# Side-chain changes in a minibinder for a Penicillium DUF1993 protein

The target was a DUF1993 domain-containing protein from Penicillium. Its binding site combined strands rich in nonpolar side chains with neighboring loops and helices.

Target sequence: MAHTFYDGTIPVLQSLLRTLTHILQKASNPPTTTTGTTPTSSSSSPSELEATLFAARITPDMYPLPDQIRLATQFAENLAARLTARDPVKFDGSPTTFAQSYERINTVLKALDEADKEFVNGQADVLSPTQVGPGAVIDMSGGAYAHRIVLPNVYFHVTTAYDILRMSGVQIGKRDYYEGFFPQ

Starting sequence of the 89-residue helical minibinder: MSEKAEERLEELKEKMEELIEKYREKVKEQGQLKKLKILLNEDFAILYTALFGDDENVPITEELEKRLKEIVKEFNEKVKEIEEEFKGQ

Modelled complex:
């Protein structure tokens, strides 16, 4: 079966968002030393761990974890909407808890799951006015929007979320980044 | 408006003009107006995203948004000028 525009967009976003869920689940349920891992020293209760992780950031001048989740999910929703010929939902604020994060991610995964493969495949060469920022509407094909704007952003924010969690002591590695990319 | 925002506006304007001239010359040499117009739009969208895409160090104020709208309007006008100059290629 030949690789299609759908195959390079919708499943990739699904994989990225499933990975995001997985690494957050690992963060919320730290191991009890079955693998010799060390728990984070700054957190002793689930609510304190959650508050610490959701305030964490790579450096003071980068967005913290809630905004990384917000941007990863908003970009994914923007592409899902574009490739299914609807207006995107604009999410209000950033998720600040694990539960809010799972709800946000699942909302977007549901939209991606509902995308019709043949309709999406038809969008690669469709040119339309595309908002790329405030006051910036540029004619772009679905293919260019997907591969040159949206996917780089989703990869960036999911990877940054991963790095925030890793440097905060969560026991995740490259294997966990691949969790969402395993066959479904 | 912050110094960083001004620097990025200057870069956007300078790089926009470079992109426009680059593609104008390509159309003159190669034709392919329809194809090259599409690629010009794509390259500008990426340039805009790189400079003003959701960076907490360069918040989009009302003044900055107004300046950005003017630059995007100028870009679109320049694309139309290329299109008219080379109509039929």
């Amino acid at each position: 079966m030949a690789h299609t525009f759908y195959d390079g967009t919708i499943p990739v976003l699904q994989s990225l968002l499933r990975t995001l869920t997985h690494i957050l689940q690992k963060a919320s349920n730290p191991p009890t030393t079955t693998t010799g891992t060390t728990p984070t020293s700054s957190s002793s209760s689930p609510s304190e761990l959650e508050a610490t992780l959701f305030a964490a950031r790579i450096t003071p001048d980068m967005y913290p974890l809630p905004d990384q989740i917000r941007l990863a999910t908003q970009f994914a929703e923007n592409l899902a909407a574009r490739l299914t010929a609807r207006d995107p939902v604009k999410f209000d604020g950033s998720p600040t808890t694990f539960a809010q994060s799972y709800e946000r991610i699942n909302t977007v995964l549901k939209a991606l799951d509902e995308a019709d493969k043949e309709f999406v495949n038809g969008q690669a060469d469709v040119l339309s006015p595309t908002q790329v920022g405030p006051g910036a509407v540029i004619d772009m094909s679905g293919g260019a929007y997907a591969h040159r704007i949206v996917l780089p952003n989703v990869y960036f924010h999911v990877t940054t979320a991963y790095d925030i969690l890793r440097m905060s002591g969560v026991q995740i590695g490259k294997r966990d980044y691949y969790e969402g990319f395993f066959p479904q | 408006m912050s110094e960083k925002a001004e620097e990025r506006l200057e870069e956007l304007k300078e790089k926009m003009e470079e992109l426009i001239e680059k593609y104008r010359e390509k159309v003159k040499e190669q034709g392919q107006l329809k194809k090259l117009k599409i690629l010009l739009n794509e390259d500008f969208a990426i340039l805009y995203t790189a400079l003003f895409g959701d960076d907490e160090n360069v918040p989009i104020t009302e003044e900055l948004e107004k300046r950005l709208k003017e630059i995007v309007k100028e870009f679109n006008e320049k694309v139309k000028e290329i299109e008219e100059e080379f109509k039929g290629q």

All structures and outcomes here were predicted by computer, not measured in experiments. Each variant was made from, and compared with, the best design up to that point, called the parent sequence.

## Asn57His

Introduced into the binder, Asn57His gave a predicted affinity that was essentially conserved. This loop asparagine had hydrogen-bonded to the backbone of target Asp61. Histidine also hydrogen-bonded to Asp61 and rested against it, apparently an even trade. The parent sequence stayed.

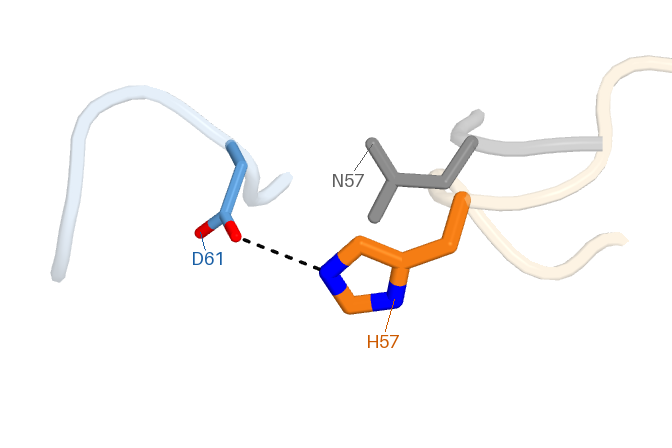
Asn57His beside target Asp61, with the old side chain gray, the new one orange and target residues blue. Each close-up shows one of several predicted models, with close polar atoms joined by dashes; the discussion ignores those that don't recur across predictions.

## Asn41Tyr and Ala45Glu

Introducing Asn41Tyr and Ala45Glu lowered predicted binding sharply, and the pair was dropped. In binder helix 2, Asn41 had lain against target Ile138, and Ala45 against target Val132 and Met140. Neither new side chain could be placed reliably. A charged glutamate plausibly fit badly on that nonpolar patch, though the bulky tyrosine may have contributed.

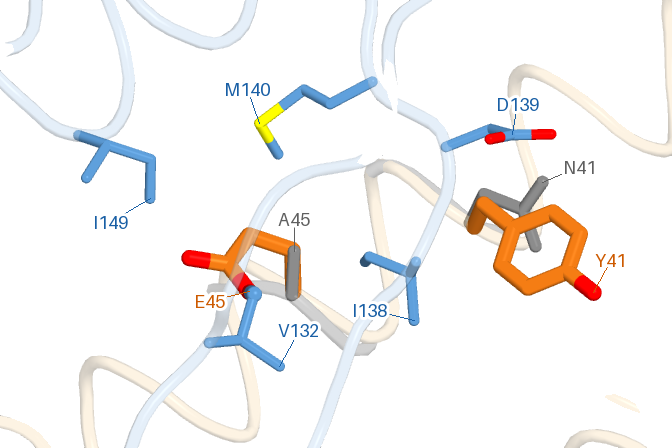
Asn41Tyr and Ala45Glu with target Val132, Ile138 and Met140.

## Glu56Asp

With Glu56Asp, modelled affinity stayed about where it was. The loop glutamate had touched target Asp61, Met62 and Tyr63, hydrogen-bonding to the Tyr63 backbone, whereas the shorter aspartate only grazed Tyr63. Binder Glu42 also lost its salt bridge to target Arg148, while binder Thr49 met target Ile149. The lost contacts seemed dispensable or offset, and the mutation was not kept.

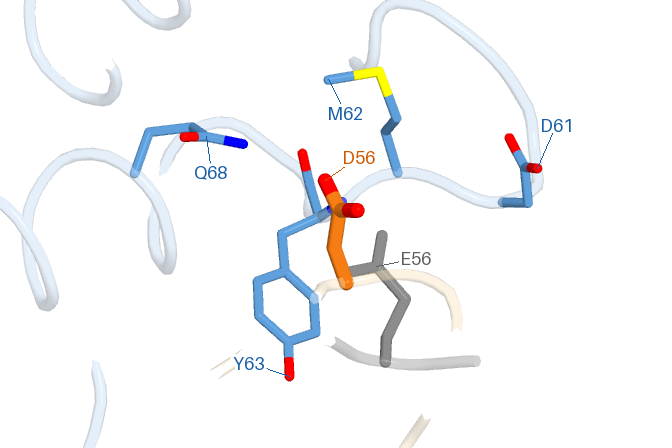
Glu56Asp with target Asp61, Met62 and Tyr63.

## Ile38Thr and Asn76Gln

In predicted binding, the variant with Ile38Thr and Asn76Gln was improved, and it became the parent sequence. The smaller threonine in helix 2 kept isoleucine's contact with target Leu127. In helix 3, Asn76 had brushed target Val137 and Ile138, and glutamine brushed only Val137.

The larger shift was at binder Glu42, which gave up its salt bridge to target Arg148, settled against target Met140 and hydrogen-bonded to the backbone and side chain of target Ser141. That may explain the gain, but neither mutation could be credited alone.

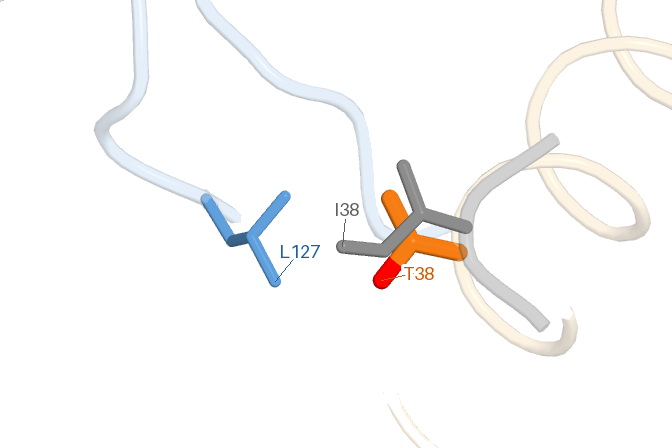
Ile38Thr beside target Leu127.

## Glu42His and Asp54Gly

With Glu42His and Asp54Gly introduced, computed affinity fell, so both were discarded. Histidine kept most of glutamate's contacts but lost the hydrogen bond to the side chain of target Ser141. In the binder's loop, glycine gave up Asp54's contact with target Leu71 and only skimmed target Tyr63. Binder Asp43 also lost its salt bridge to target Arg148, and binder Ile46 its contact with target Ile149. Either mutation could have been responsible.

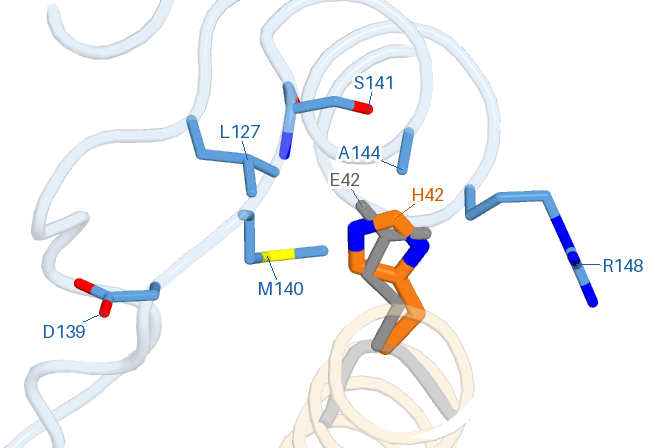
Glu42His with target Met140, Ser141, Ala144 and Arg148.

## Val72Leu

As a result of Val72Leu, predicted affinity was neither gained nor lost. This helix 3 side chain still met target Ala136 and now reached Ile138 too. There seemed to be room for a larger nonpolar group but little reward, and valine stayed.

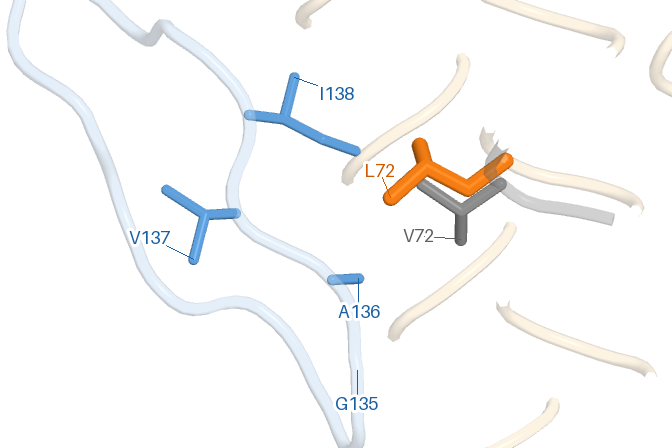
Val72Leu with target Ala136 and Ile138.

## Asp54His

Placed in the binder's loop, Asp54His left expected affinity largely conserved. The ring kept the contact with target Leu71 and added target Phe75, while binder Ala45 parted from target Val132. These changes may have balanced, and the parent sequence stood.

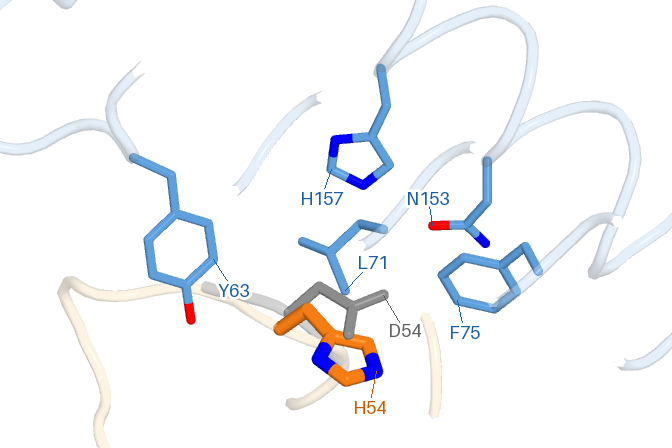
Asp54His with target Leu71 and Phe75.

## Glu42Ile

Introducing Glu42Ile lowered predicted binding, and glutamate was retained. Isoleucine lay against target Ala144 and Arg148, but left Met140 and had no polar group to offer Ser141. Binder Asp43 lost its salt bridge, and binder Ala45 and Ile46 lost touch with target Ile138 and Ile149 respectively, although binder Phe75 reached Ile138. This single mutation suggested that glutamate's hydrogen bonds helped seat helix 2, consistent with the histidine variant.

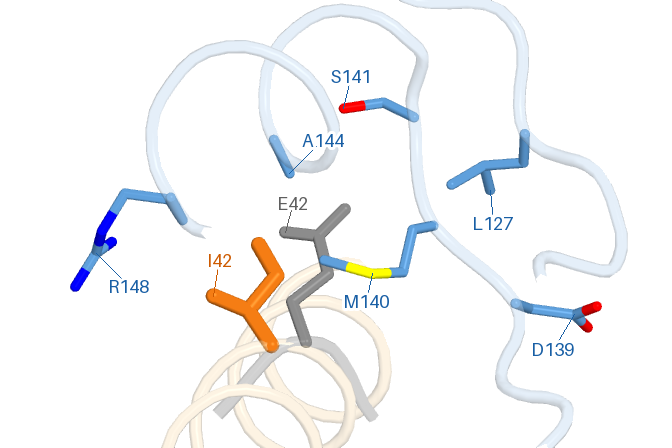
Glu42Ile with target Met140, Ser141, Ala144 and Arg148.

## Asp54Thr

With Asp54Thr, computed affinity remained about the same, and the mutation was set aside. Threonine leaned on target Leu71 as aspartate had, suggesting that this loop position did not need a negative charge.

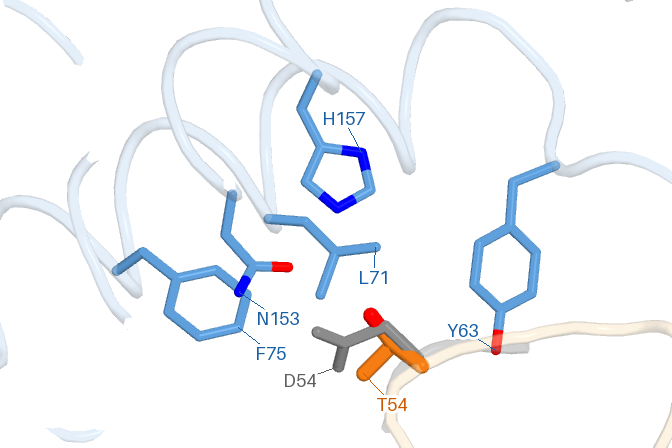
Asp54Thr with target Tyr63, Leu71 and Phe75.

## Ile60Lys and Gln76Asn

The variant carrying Ile60Lys and Gln76Asn was impaired in modelled binding and went no further. Ile60, in a binder loop, had rested on target Pro134, while lysine found no lasting partner. Binder Tyr48 lost its hydrogen bond to the Pro134 backbone and binder Ala45 its contact with target Val132, though binder Lys69 now touched Pro134.

Position 76 grazed target Val137 either way. Losing isoleucine's nonpolar fit against the proline ring was a plausible cause, but the return to Asn76 could not be excluded.

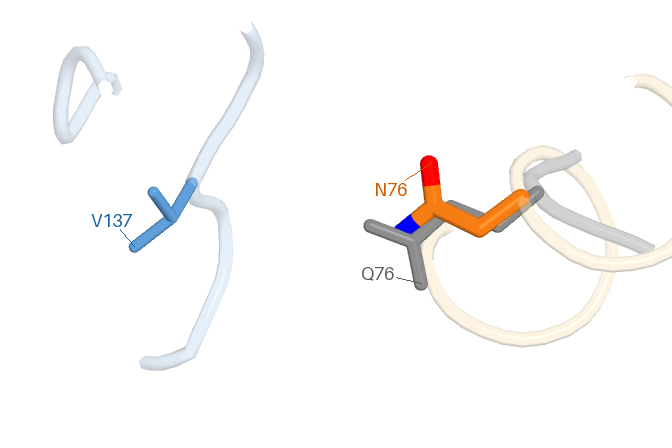
Gln76Asn beside target Val137.

## Tyr48Leu and Asp54Leu

With Tyr48Leu and Asp54Leu introduced, predicted affinity fell, and neither was kept. From helix 2, Tyr48 had covered target Gly133 and Ala136 and hydrogen-bonded to the Pro134 backbone. Leucine touched target Val132 and Ala136 but lacked the hydroxyl for that bond. Binder Leu54 made no persistent contact, while binder Leu68 gained one with target Pro134. The lost hydrogen bond may have mattered, as may the loss of target Leu71 as a partner for position 54.

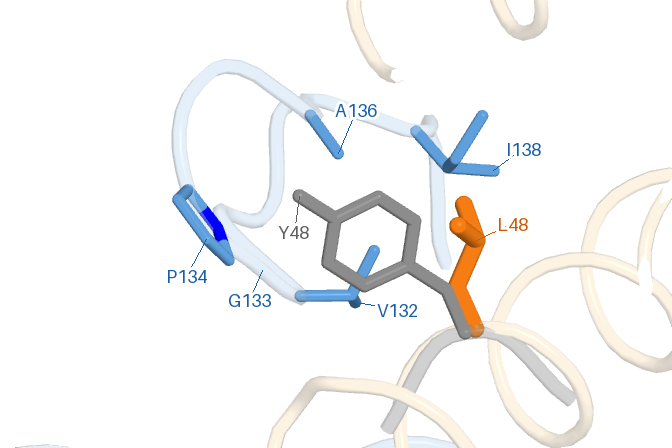
Tyr48Leu with target Val132, Gly133, Pro134 and Ala136.

## Ile20Phe and Asn41Lys

Ile20Phe and Asn41Lys brought no clear gain or loss of expected affinity, leaving the parent sequence in place. Position 20, in helix 1, made no stable target contact in either form. Lys41 exchanged asparagine's contact with target Ile138 for a salt bridge to target Asp139, perhaps an exchange of similar value.

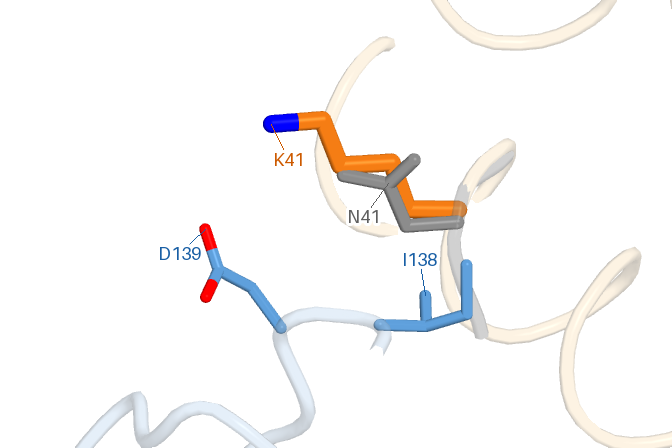
Asn41Lys with target Ile138 and Asp139.

## Asn57Glu

Introduced into the loop, Asn57Glu gave much the same predicted affinity and was not adopted. Asparagine had rested against target Asp61, and glutamate put a second negative charge close by. The contacts did not explain why this carried no evident cost.

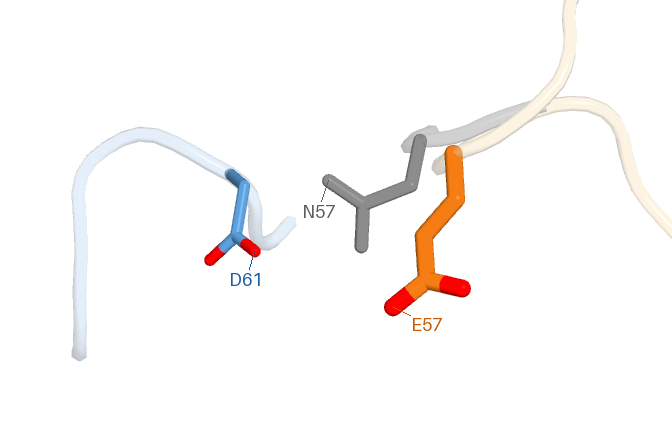
Asn57Glu beside target Asp61.

## Ala45Thr and Tyr48Ser

Introducing Ala45Thr and Tyr48Ser greatly lowered computed binding, and the pair was rejected. Threonine kept alanine's contacts with target Val132 and Met140 but lost Ile138. Serine touched target Val132 and hydrogen-bonded to its backbone, abandoning tyrosine's hold on Gly133, Pro134 and Ala136.

New contacts from binder Val72 to target Val132 and binder Phe75 to target Ile138 did not compensate. Removing the ring, crowding position 45, or both could explain the drop.

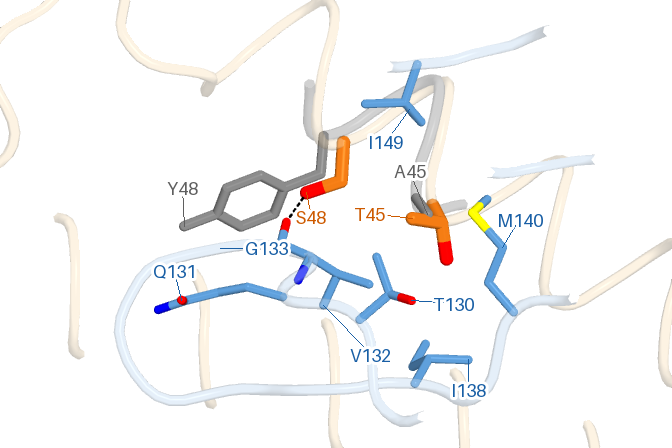
Ala45Thr and Tyr48Ser with target Val132, Gly133, Ile138 and Met140.

## Gln76Leu

With Gln76Leu, modelled affinity stayed roughly level, and glutamine remained. Leucine only skimmed target Val137 and Ile138, much as glutamine had skimmed Val137, so a polar side chain seemed optional here.

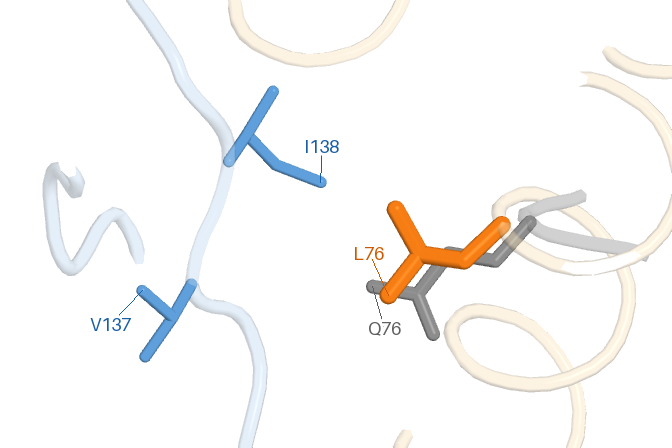
Gln76Leu with target Val137 and Ile138.

## Asn41Arg and Glu56Asp

In predicted binding, the variant with Asn41Arg and Glu56Asp was essentially unchanged, and it was not carried forward. Arginine preserved the contact with target Ile138. Aspartate lost a salt bridge that Glu56 made to target Arg57 in this parent sequence, but it touched target Met62 and kept both the contact and the backbone hydrogen bond with Tyr63. That salt bridge appeared dispensable.

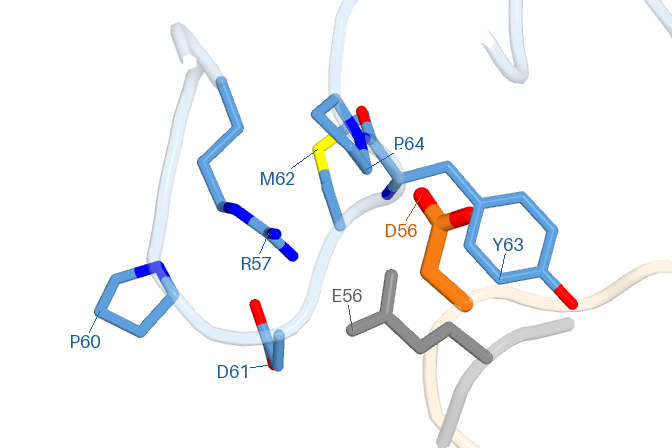
Glu56Asp with target Arg57, Met62 and Tyr63.

## Ile46Val

With Ile46Val introduced, predicted affinity rose, and the mutation was kept. This helix 2 isoleucine had touched target Arg148 and Ile149, while valine, one carbon smaller, touched only Arg148. The smaller side chain may have let the helix sit more comfortably, though the contacts alone did not account for the gain.

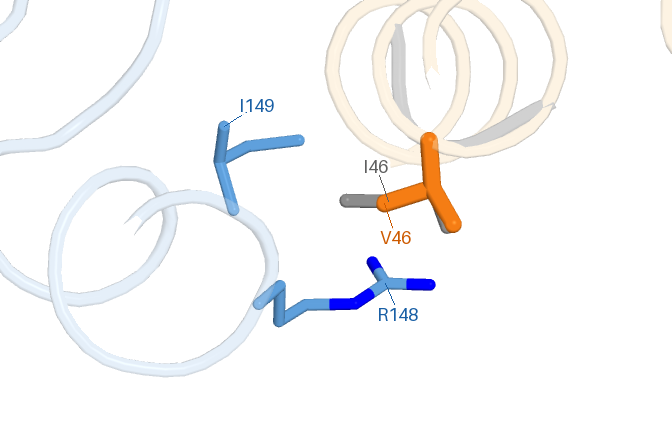
Ile46Val with target Arg148 and Ile149.

## What the predictions favored

The best design carried Ile38Thr, Ile46Val and Asn76Gln, and its predicted binding was far better than that of the starting sequence. In its confidently modelled interface, binder Gln76 hydrogen-bonded to the backbone of target Val137.

Final sequence: MSEKAEERLEELKEKMEELIEKYREKVKEQGQLKKLKTLLNEDFAVLYTALFGDDENVPITEELEKRLKEIVKEFQEKVKEIEEEFKGQ

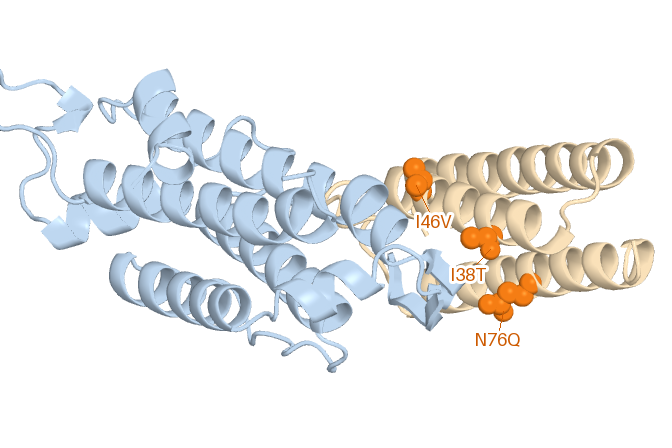
The final complex, with the target pale blue, the binder pale orange and the side chains changed by Ile38Thr, Ile46Val and Asn76Gln as orange spheres.

The predictions favored an interface built on binder helix 2. It had glutamate at 42 to hydrogen-bond with target Ser141, and valine rather than isoleucine at 46 against target Arg148, which also paired with binder Asp43. Paired mutations gave less direct support for a small alanine at 45 against target Val132, Ile138 and Met140, a tyrosine at 48 reaching the backbone of target Pro134, and a nonpolar residue at 60 against that proline. Binder Thr38 and Gln76 were favored as a pair.

Binder positions 41, 54, 56, 57, 72 and 76 each tolerated some substitutions, and an extra contact there did not ensure stronger predicted binding. The changes to avoid were those that stripped hydrogen bonds from position 42 and, with less certainty, a charge at 60, a larger polar side chain at 45 or the loss of tyrosine at 48.